A lysine in a helix of the target, a DUF3990 domain-containing protein from Lactobacillus, meets acidic side chains, an aromatic ring and a stretch of backbone from a 71-residue minibinder. Every structure and binding outcome described here comes from prediction, and none from measurement.

Target sequence: MTINLNHSFRRYNSAGGIMLSCKSKSNNFYKNNKYWYHGTTLNAAKSILKNGIDPLFAKKHLPSNTYDFGPAFYLTSNKSQAIKWAVRKSSLGLYNLDPAIVIINMKNILTGLGKEFPEMDENWARFVLNNRLGYKQLDSLEYVYGCIADGSLTSAVTKYKENKDFASFKKSVYNKHYETSYDQLALISESLCKQITVDRIKIVRCKYNG

Starting binder sequence: SVDFSLYDADDLREIGDKFIGRYFPESEQKALEKEIDALGDDERALAAMLDDLVERSGQSEAALRAIMAEF

Predicted complex (target, then binder):
Amino acid sequence: MTINLNHSFRRYNSAGGIMLSCKSKSNNFYKNNKYWYHGTTLNAAKSILKNGIDPLFAKKHLPSNTYDFGPAFYLTSNKSQAIKWAVRKSSLGLYNLDPAIVIINMKNILTGLGKEFPEMDENWARFVLNNRLGYKQLDSLEYVYGCIADGSLTSAVTKYKENKDFASFKKSVYNKHYETSYDQLALISESLCKQITVDRIKIVRCKYNG
Amino acid sequence: SVDFSLYDADDLREIGDKFIGRYFPESEQKALEKEIDALGDDERALAAMLDDLVERSGQSEAALRAIMAEF
Repeated sequence: MTINLNHSFRRYNSAGGIMLSCKSKSNNFYKNNKYWYHGTTLNAAKSILKNGIDPLFAKKHLPSNTYDFGPAFYLTSNKSQAIKWAVRKSSLGLYNLDPAIVIINMKNILTGLGKEFPEMDENWARFVLNNRLGYKQLDSLEYVYGCIADGSLTSAVTKYKENKDFASFKKSVYNKHYETSYDQLALISESLCKQITVDRIKIVRCKYNG
Repeated sequence: SVDFSLYDADDLREIGDKFIGRYFPESEQKALEKEIDALGDDERALAAMLDDLVERSGQSEAALRAIMAEF
């Protein structure tokens, strides 16, 4: 039997609203998904391959309120998403750096306490907002999987800090810019990350010689 | 149809594993992943396996192309 659970849809209710979703088609998709990707610079990818994954790096180098799911090591199941972010990250400095992806086999790794947000809904919006406000997560939380927030959500959080209007914040998180396949897996637990062996790294480049 | 020639063996195995995880029952996934792993770097065999997975799952080529777009 074939079940198509990967559709996102938009729906007007009687009030005329549109509901956006990055909905995964399987409640266990992320636990069964084998390969995950981290887009970065080649030098950072080499460091990760040599030294392993350090989720505490985010805590040491950036404020906790800069992350949708809190300080963590962030992965995506979408390889093209990781490639785009590798290119973006590699073009931010004084010199164009080589973009790379880190490829990680996560099969049978996600066994601890986790949270899942398959939709850009109220629960997701509150969780993201609380993290961007700097509220602490549960000490036992090891990972978070869910929809990705980007540029528009950062603006919405800034406005919320000024006006404290969650209804307006919630309305603004219904953003038409994201594909339903875009996702993120935040690895929070140091013990979880120590179980992970980087499978390989690849330099990002065009497949054509042109 | 999908142009497999733009994808290396790593991509084709990863596409296959993602297709398996999305469209096959959990009880079948380990065996199917072993079938893919056994093909190694044989790009022609991997491409044929992807076509076979579409047929065995009852999905369309559109479902496979949607996954390949993530690569």

This lysine, Lys79, forms salt bridges with Asp11 and Glu14 in the binder's first helix and contacts its C-terminal Glu70 and Phe71. Further binder carboxylates pair with target Lys34, Lys107, Arg200 and Lys202. Each trial alters the running best, initially the starting design, and its replacements are carried forward only if predicted binding improves.

In trial 1, adding Leu6 to Phe, Asp11 to Glu and Glu70 to Tyr to the binder should make binding much weaker. Beforehand, loop residue Leu6 only grazes the target, Asp11 pairs with Lys79, and Glu70, in the fourth helix, hydrogen-bonds through its backbone to target Lys79 and Ser80. The variant cannot be placed reliably. A longer acid or a bulky ring may disturb the fit around Lys79, but the effects are not separable.

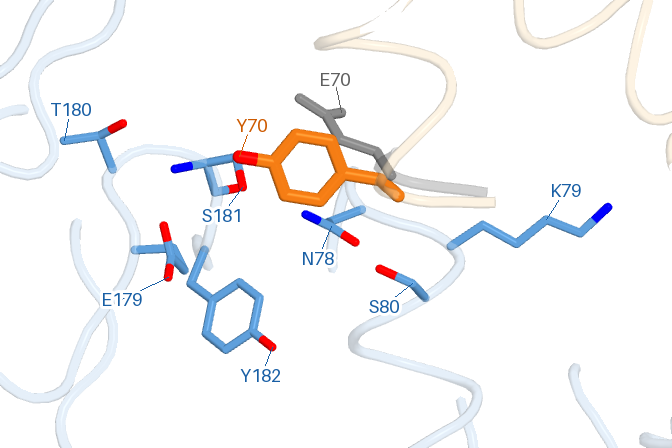
Glu70 to Tyr, overlaid on the earlier pose, with the old side chain gray, the new one orange and target residues including Asn78, Lys79 and Ser80 blue. Dashes in these pictures mark polar contacts in a single prediction; a bond that most other predictions lack is treated as absent in the text.

For trial 2, Glu14 to Arg with Gln59 to His, the computed result is far weaker binding. Binder Glu14 lies against target Tyr35 and Tyr37, hydrogen-bonds to Tyr37 and bridges Lys79 and Arg200, whereas loop residue Gln59 hardly reaches the target. No dependable complex emerges, plausibly because arginine brings a positive charge between basic side chains.

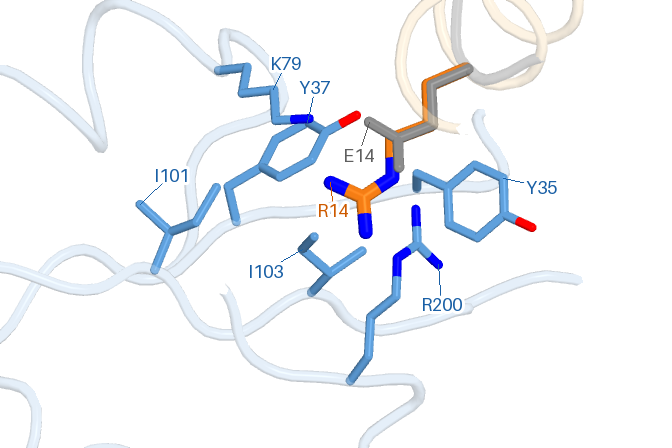
Glu14 to Arg, overlaid on the earlier pose, among target Tyr35, Tyr37, Lys79 and Arg200.

Judged against the running best, Glu14 to Met in trial 3 confers greatly diminished predicted binding. Methionine could in principle still rest against the target's tyrosines, but it cannot form salt bridges with Lys79 and Arg200. Since this replacement alone leaves the binder's position uncertain, the carboxylate appears to supply something that nonpolar contact cannot.

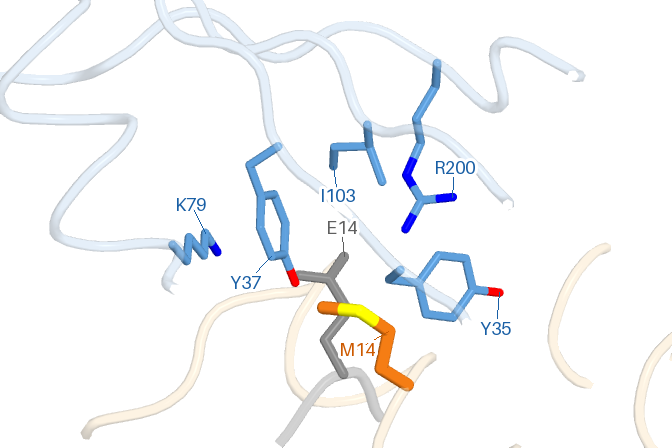
Glu14 to Met beside target Tyr35, Tyr37, Lys79 and Arg200.

In trial 4, binding under Tyr7 to Glu and Asp17 to Phe is predicted to be severely impaired. Binder Tyr7, in a loop, merely brushes target Lys207, while Asp17 in the first helix forms a salt bridge with Lys34. The variant has no trustworthy pose. Phenylalanine cannot keep that charge pair, although losing the tyrosine could also unsettle the binder itself.

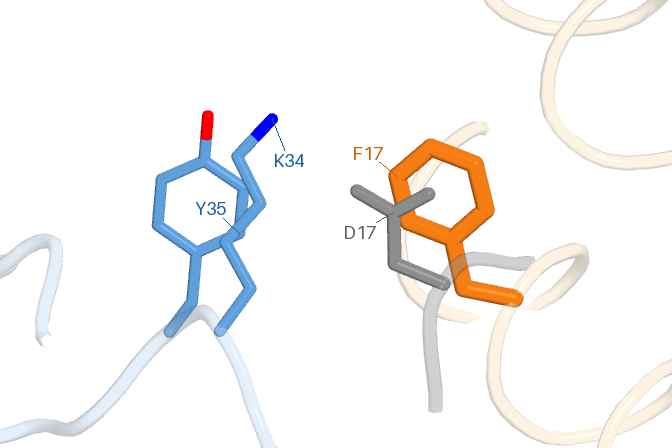
Asp17 to Phe next to target Lys34 and Tyr35.

If Asp37 to Phe and Phe71 to Ile go ahead, as in trial 5, the running best is expected to be much the better binder. Asp37, in the second helix, has marginal contact with target Lys34, and Phe71 rests on Lys79. No reliable placement is found. A flat ring may cover the lysine's hydrocarbon chain better than branched isoleucine does, but either replacement could be responsible.

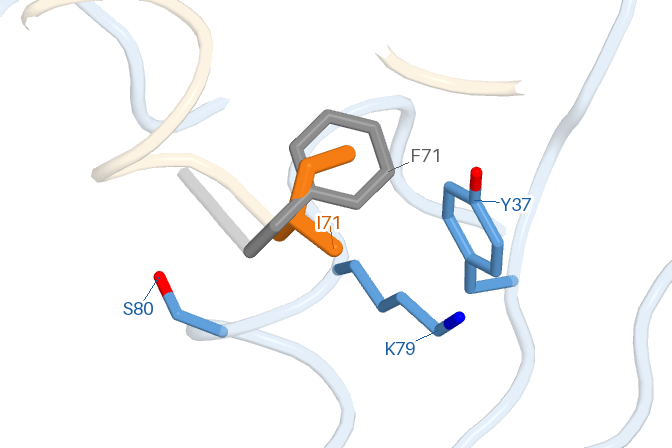
Phe71 to Ile, overlaid on the earlier pose, near target Tyr37, Lys79 and Ser80.

Introducing Glu70 to Gln in trial 6 should make binding tighter. Glutamine keeps the contacts with target Asn78 and Ser181 and the backbone pairing with Lys79 and Ser80, though a hydrogen bond to the Ser80 side chain disappears. As the binder shifts, its Lys18 gains a hydrogen bond to the side chain of target Ser77, and its Asp10 loses the salt bridge with Arg200. A neutral amide may suit this patch of asparagine and serines because it is easier to shield from water than a charge. Gln70 is carried forward.

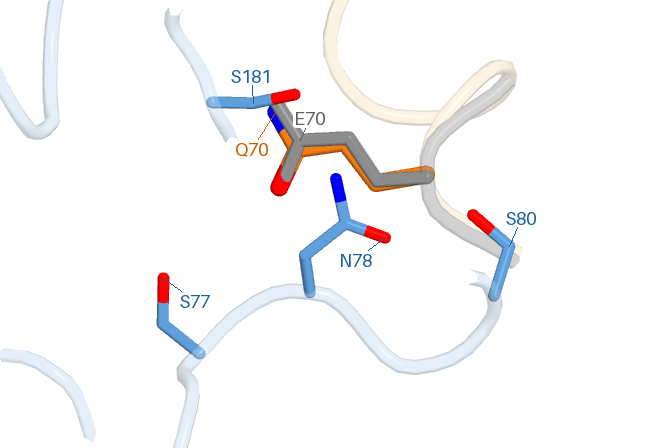
Glu70 to Gln among target Ser77, Asn78, Ser80 and Ser181.

Trial 7 combines Tyr23 to Asn, Glu26 to Gln and Phe71 to Glu, and the computed binding is much weaker. Binder Tyr23 has no persistent target contact and Glu26 only skims Asn32, while Phe71 lies on Lys79. The new pose is unresolved. An acid near that lysine is evidently no guarantee of success, and losing either aromatic ring may remove useful packing, at the interface or within the binder.

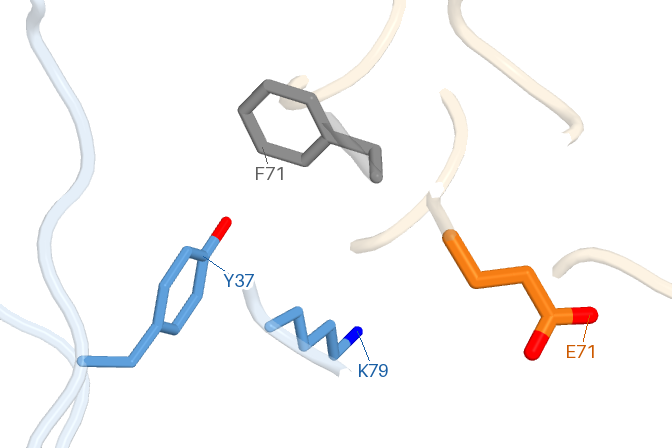
Phe71 to Glu beside target Tyr37 and Lys79.

Relative to the running best, Gly21 to Ala, Glu55 to Arg and Ile67 to Val in trial 8 confer greatly improved predicted binding. In the first helix, Gly21 scarcely reaches target Asn32, whereas Ala21 fits against Phe29 and Asn33. Positions 55 and 67, in the third and fourth helices, have no steady target contact before or after. Binder Asp37 takes over the Lys34 salt bridge from Asp17, Lys18 settles against Ser77, and Gln70 hydrogen-bonds to the Thr180 backbone, while binder Gln29 loses its hydrogen bond to Lys107. Alanine plausibly fills a small gap and steadies the helix, but its share is not isolated. All three replacements are carried forward.

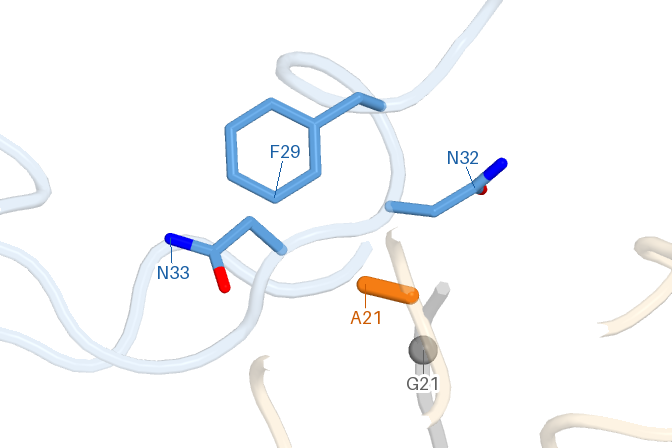
Gly21 to Ala facing target Phe29, Asn32 and Asn33.

In trial 9, modelled binding under Lys18 to Arg, Ala21 to Gly and Arg22 to Phe is strongly impaired. Within the first helix, Arg18 adds hydrogen bonds to target Asn33 and the Tyr35 backbone but loses that to the Ser77 side chain. Phe22 extends beyond Phe29 to Leu20 and Lys25, while Gly21 gives up Phe29 and Asn33. The binder moves, and although its Asp17 regains the Lys34 salt bridge, Glu26, Asp37 and Gln70 lose interactions with Asn32, Lys34 and Thr180, respectively. The new contacts apparently fail to offset these losses.

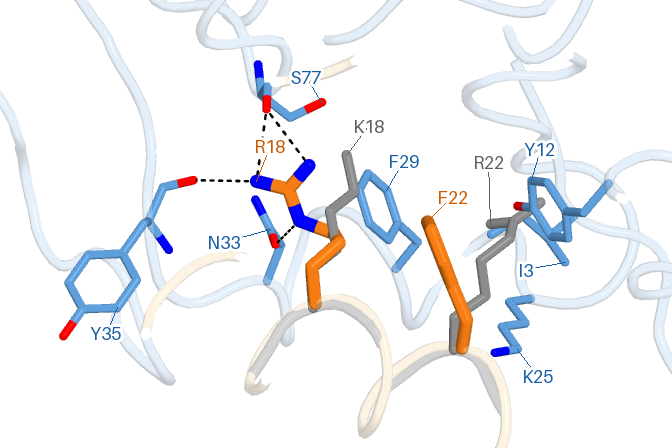
Lys18 to Arg and Arg22 to Phe, with the old binder overlaid on the new pose, near target Lys25, Phe29, Asn33 and Ser77.

With Arg22 to Tyr in trial 10, the running best is expected to be roughly matched as a binder. Tyrosine keeps arginine's contact with target Phe29 and adds Lys25 as the pose shifts. Either side chain seems to offer Phe29 an adequate surface, and Arg22 is retained.

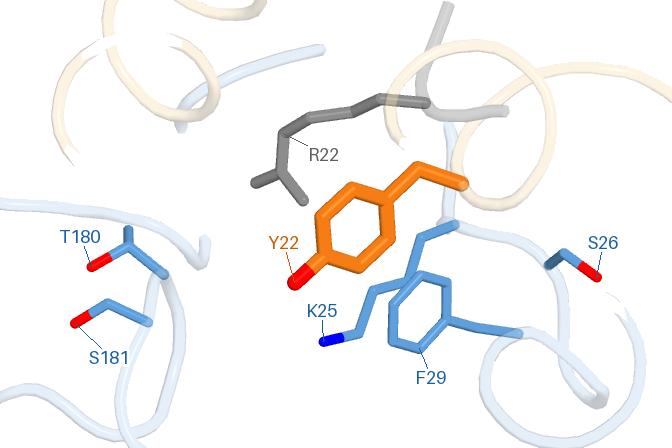
Arg22 to Tyr near target Lys25, Ser26 and Phe29.

Introducing Glu33 to Ala in trial 11 should make binding far weaker. Glu33 reaches from the second helix to form a salt bridge with target Lys107, which alanine has neither the length nor the charge to maintain. The binder no longer finds a definite position, suggesting that this pair anchors the helix.

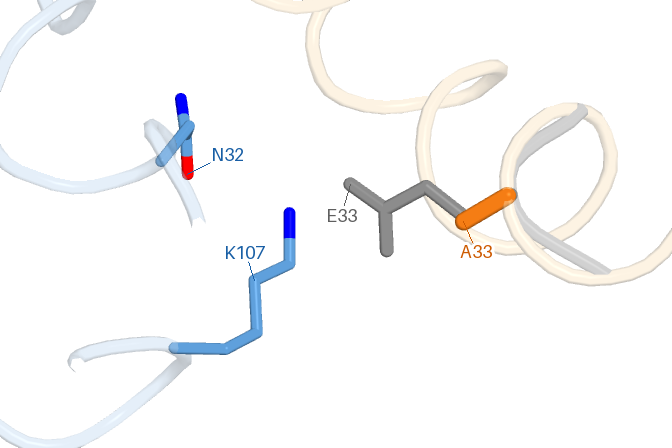
Glu33 to Ala, overlaid on the earlier pose, with target Asn32 and Lys107.

For Asp17 to Glu, Lys18 to Glu and Glu26 to Lys in trial 12, the computation gives much weaker binding. In the running best, Asp17 touches target Lys34, Lys18 lies along Phe29 and hydrogen-bonds to Ser77, and Glu26 in the second helix hydrogen-bonds to Asn28 and Asn32. No credible pose results. Either charge reversal could be at fault, and glutamate in particular cannot replace lysine as a hydrogen-bond donor.

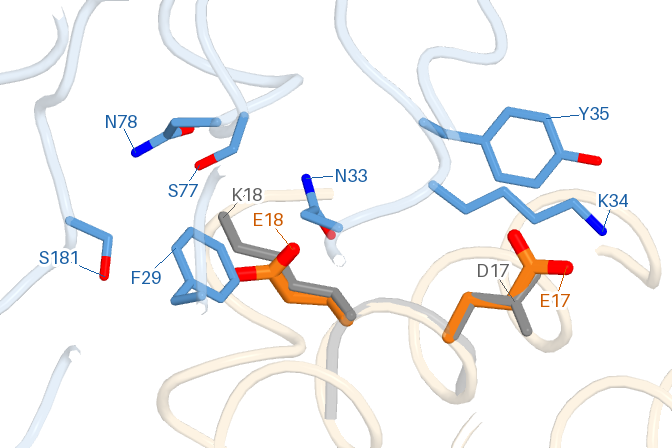
Lys18 to Glu and Asp17 to Glu, overlaid on the earlier pose, near target Phe29, Lys34 and Ser77.

Judged against the running best, Asp37 to His with Phe71 to Lys in trial 13 confers sharply diminished predicted binding. The replacements remove the acid paired with target Lys34 and the ring that now contacts Tyr37 as well as Lys79. The variant's placement is uncertain, but a less acidic binder that brings a lysine toward Lys79 probably complements this basic surface poorly.

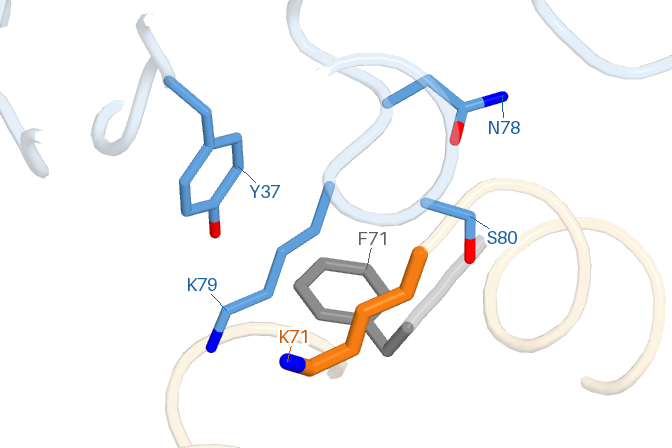
Phe71 to Lys, overlaid on the earlier pose, beside target Tyr37, Asn78, Lys79 and Ser80.

In trial 14, binding under Lys18 to Gln and Lys30 to Glu is predicted to be improved. Gln18 preserves the contact with target Phe29 and the hydrogen bond to the Ser77 backbone, but not the other Ser77 contacts. The pose shifts, and binder Gln70 loses its bond to Thr180. Position 30, in the second helix, makes no lasting target contact in either form. The contacts do not explain the gain, though a more negative binder may better suit the lysine-rich site. Both replacements are carried forward.

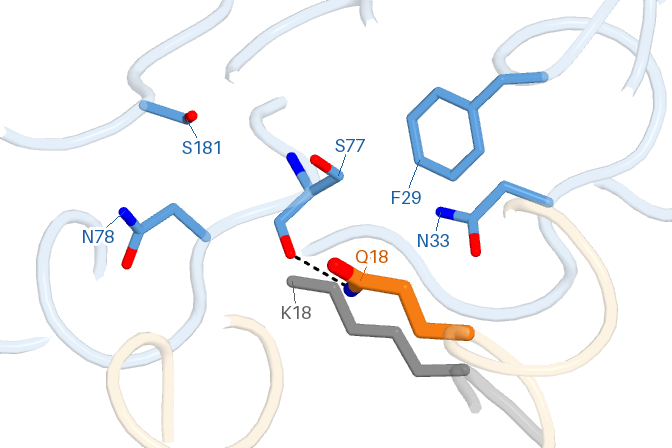
Lys18 to Gln near target Phe29, Asn33 and Ser77.

If Leu6 to Met, Glu14 to Leu and Arg22 to Lys go ahead, as in trial 15, the running best is expected to be the better binder by far. Leu6 has no regular target contact, while Arg22 touches target Ser24 and Phe29 and pairs backbone to backbone with Ser26. The variant lacks a reliable pose. Loss of Glu14's bonds to Tyr37, Lys79 and Arg200 is the likeliest cause, given the result with methionine there.

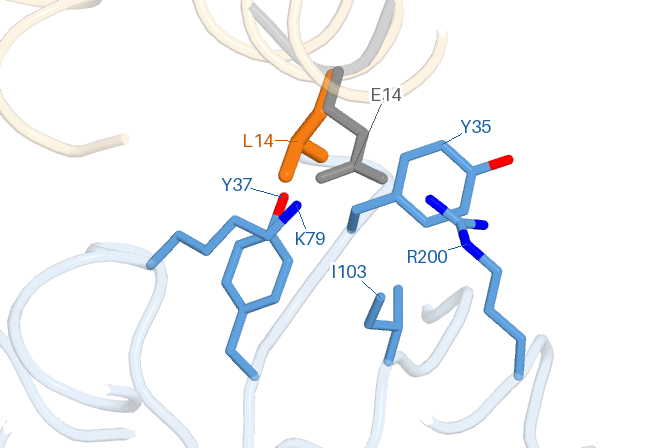
Glu14 to Leu, overlaid on the earlier pose, among target Tyr35, Tyr37, Lys79 and Arg200.

Introducing Ala66 to Gly and Phe71 to Val in trial 16 should make binding much weaker. Ala66, in the fourth helix, rests on target Leu20, and Phe71 on Tyr37 and Lys79. Both replacements remove nonpolar surface and glycine may also loosen the helix, which could explain why no well-defined complex is obtained.

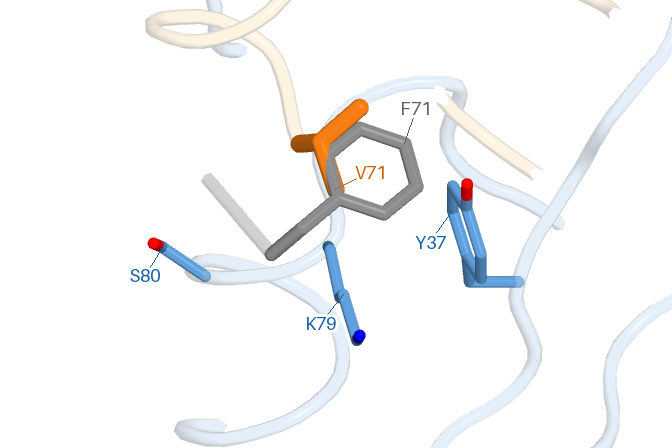
Phe71 to Val near target Tyr37, Lys79 and Ser80.

For trial 17, Ala66 to Met with Phe71 to Trp, the computed binding is weaker. Met66 keeps target Leu20 and adds Asn13 and Ile18, and Trp71 retains Tyr37 and Lys79, so the contacts do not account for the decline. It is milder than in the trials with a nonaromatic residue at position 71, which is consistent with a preference for a ring.

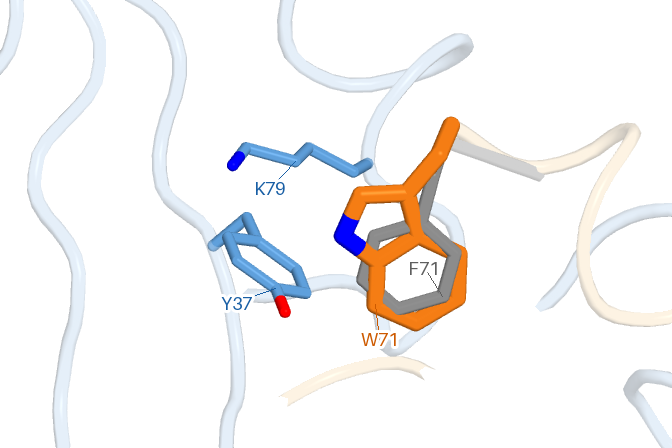
Phe71 to Trp, with the old binder overlaid on the new pose, beside target Tyr37 and Lys79.

The best design overall comes from trial 14 and is predicted to bind far better than the starting design. It carries Lys18 to Gln, Gly21 to Ala, Lys30 to Glu, Glu55 to Arg, Ile67 to Val and Glu70 to Gln.

Final binder sequence: SVDFSLYDADDLREIGDQFIARYFPESEQEALEKEIDALGDDERALAAMLDDLVRRSGQSEAALRAVMAQF

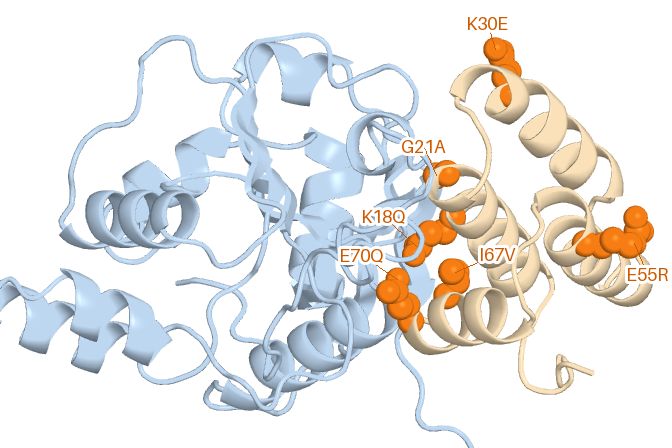
The final complex, with the target pale blue, the binder pale orange and side chains that differ from the start as orange spheres.

The predictions favor a binder that presents acids to this target's basic side chains. The clearest cases are binder Glu14, facing Tyr37, Lys79 and Arg200, and Glu33, facing Lys107, each supported by a single replacement. Binder Asp8, Asp10, Asp11 and Asp37 extend the pattern, although none is tested alone. Neutral glutamine is preferred to glutamate at position 70, where the backbone pairs with target Lys79 and Ser80.

Combined replacements point, less firmly, to alanine at binder position 21 against target Phe29 and Asn33, a hydrogen-bond donor such as glutamine at 18 for the Ser77 backbone, and phenylalanine at 71 against Tyr37 and Lys79. Position 22 accepts arginine or tyrosine. The predictions argue against removing the anchoring acids, giving up the terminal ring, or introducing bulky side chains merely because they reach more of the target.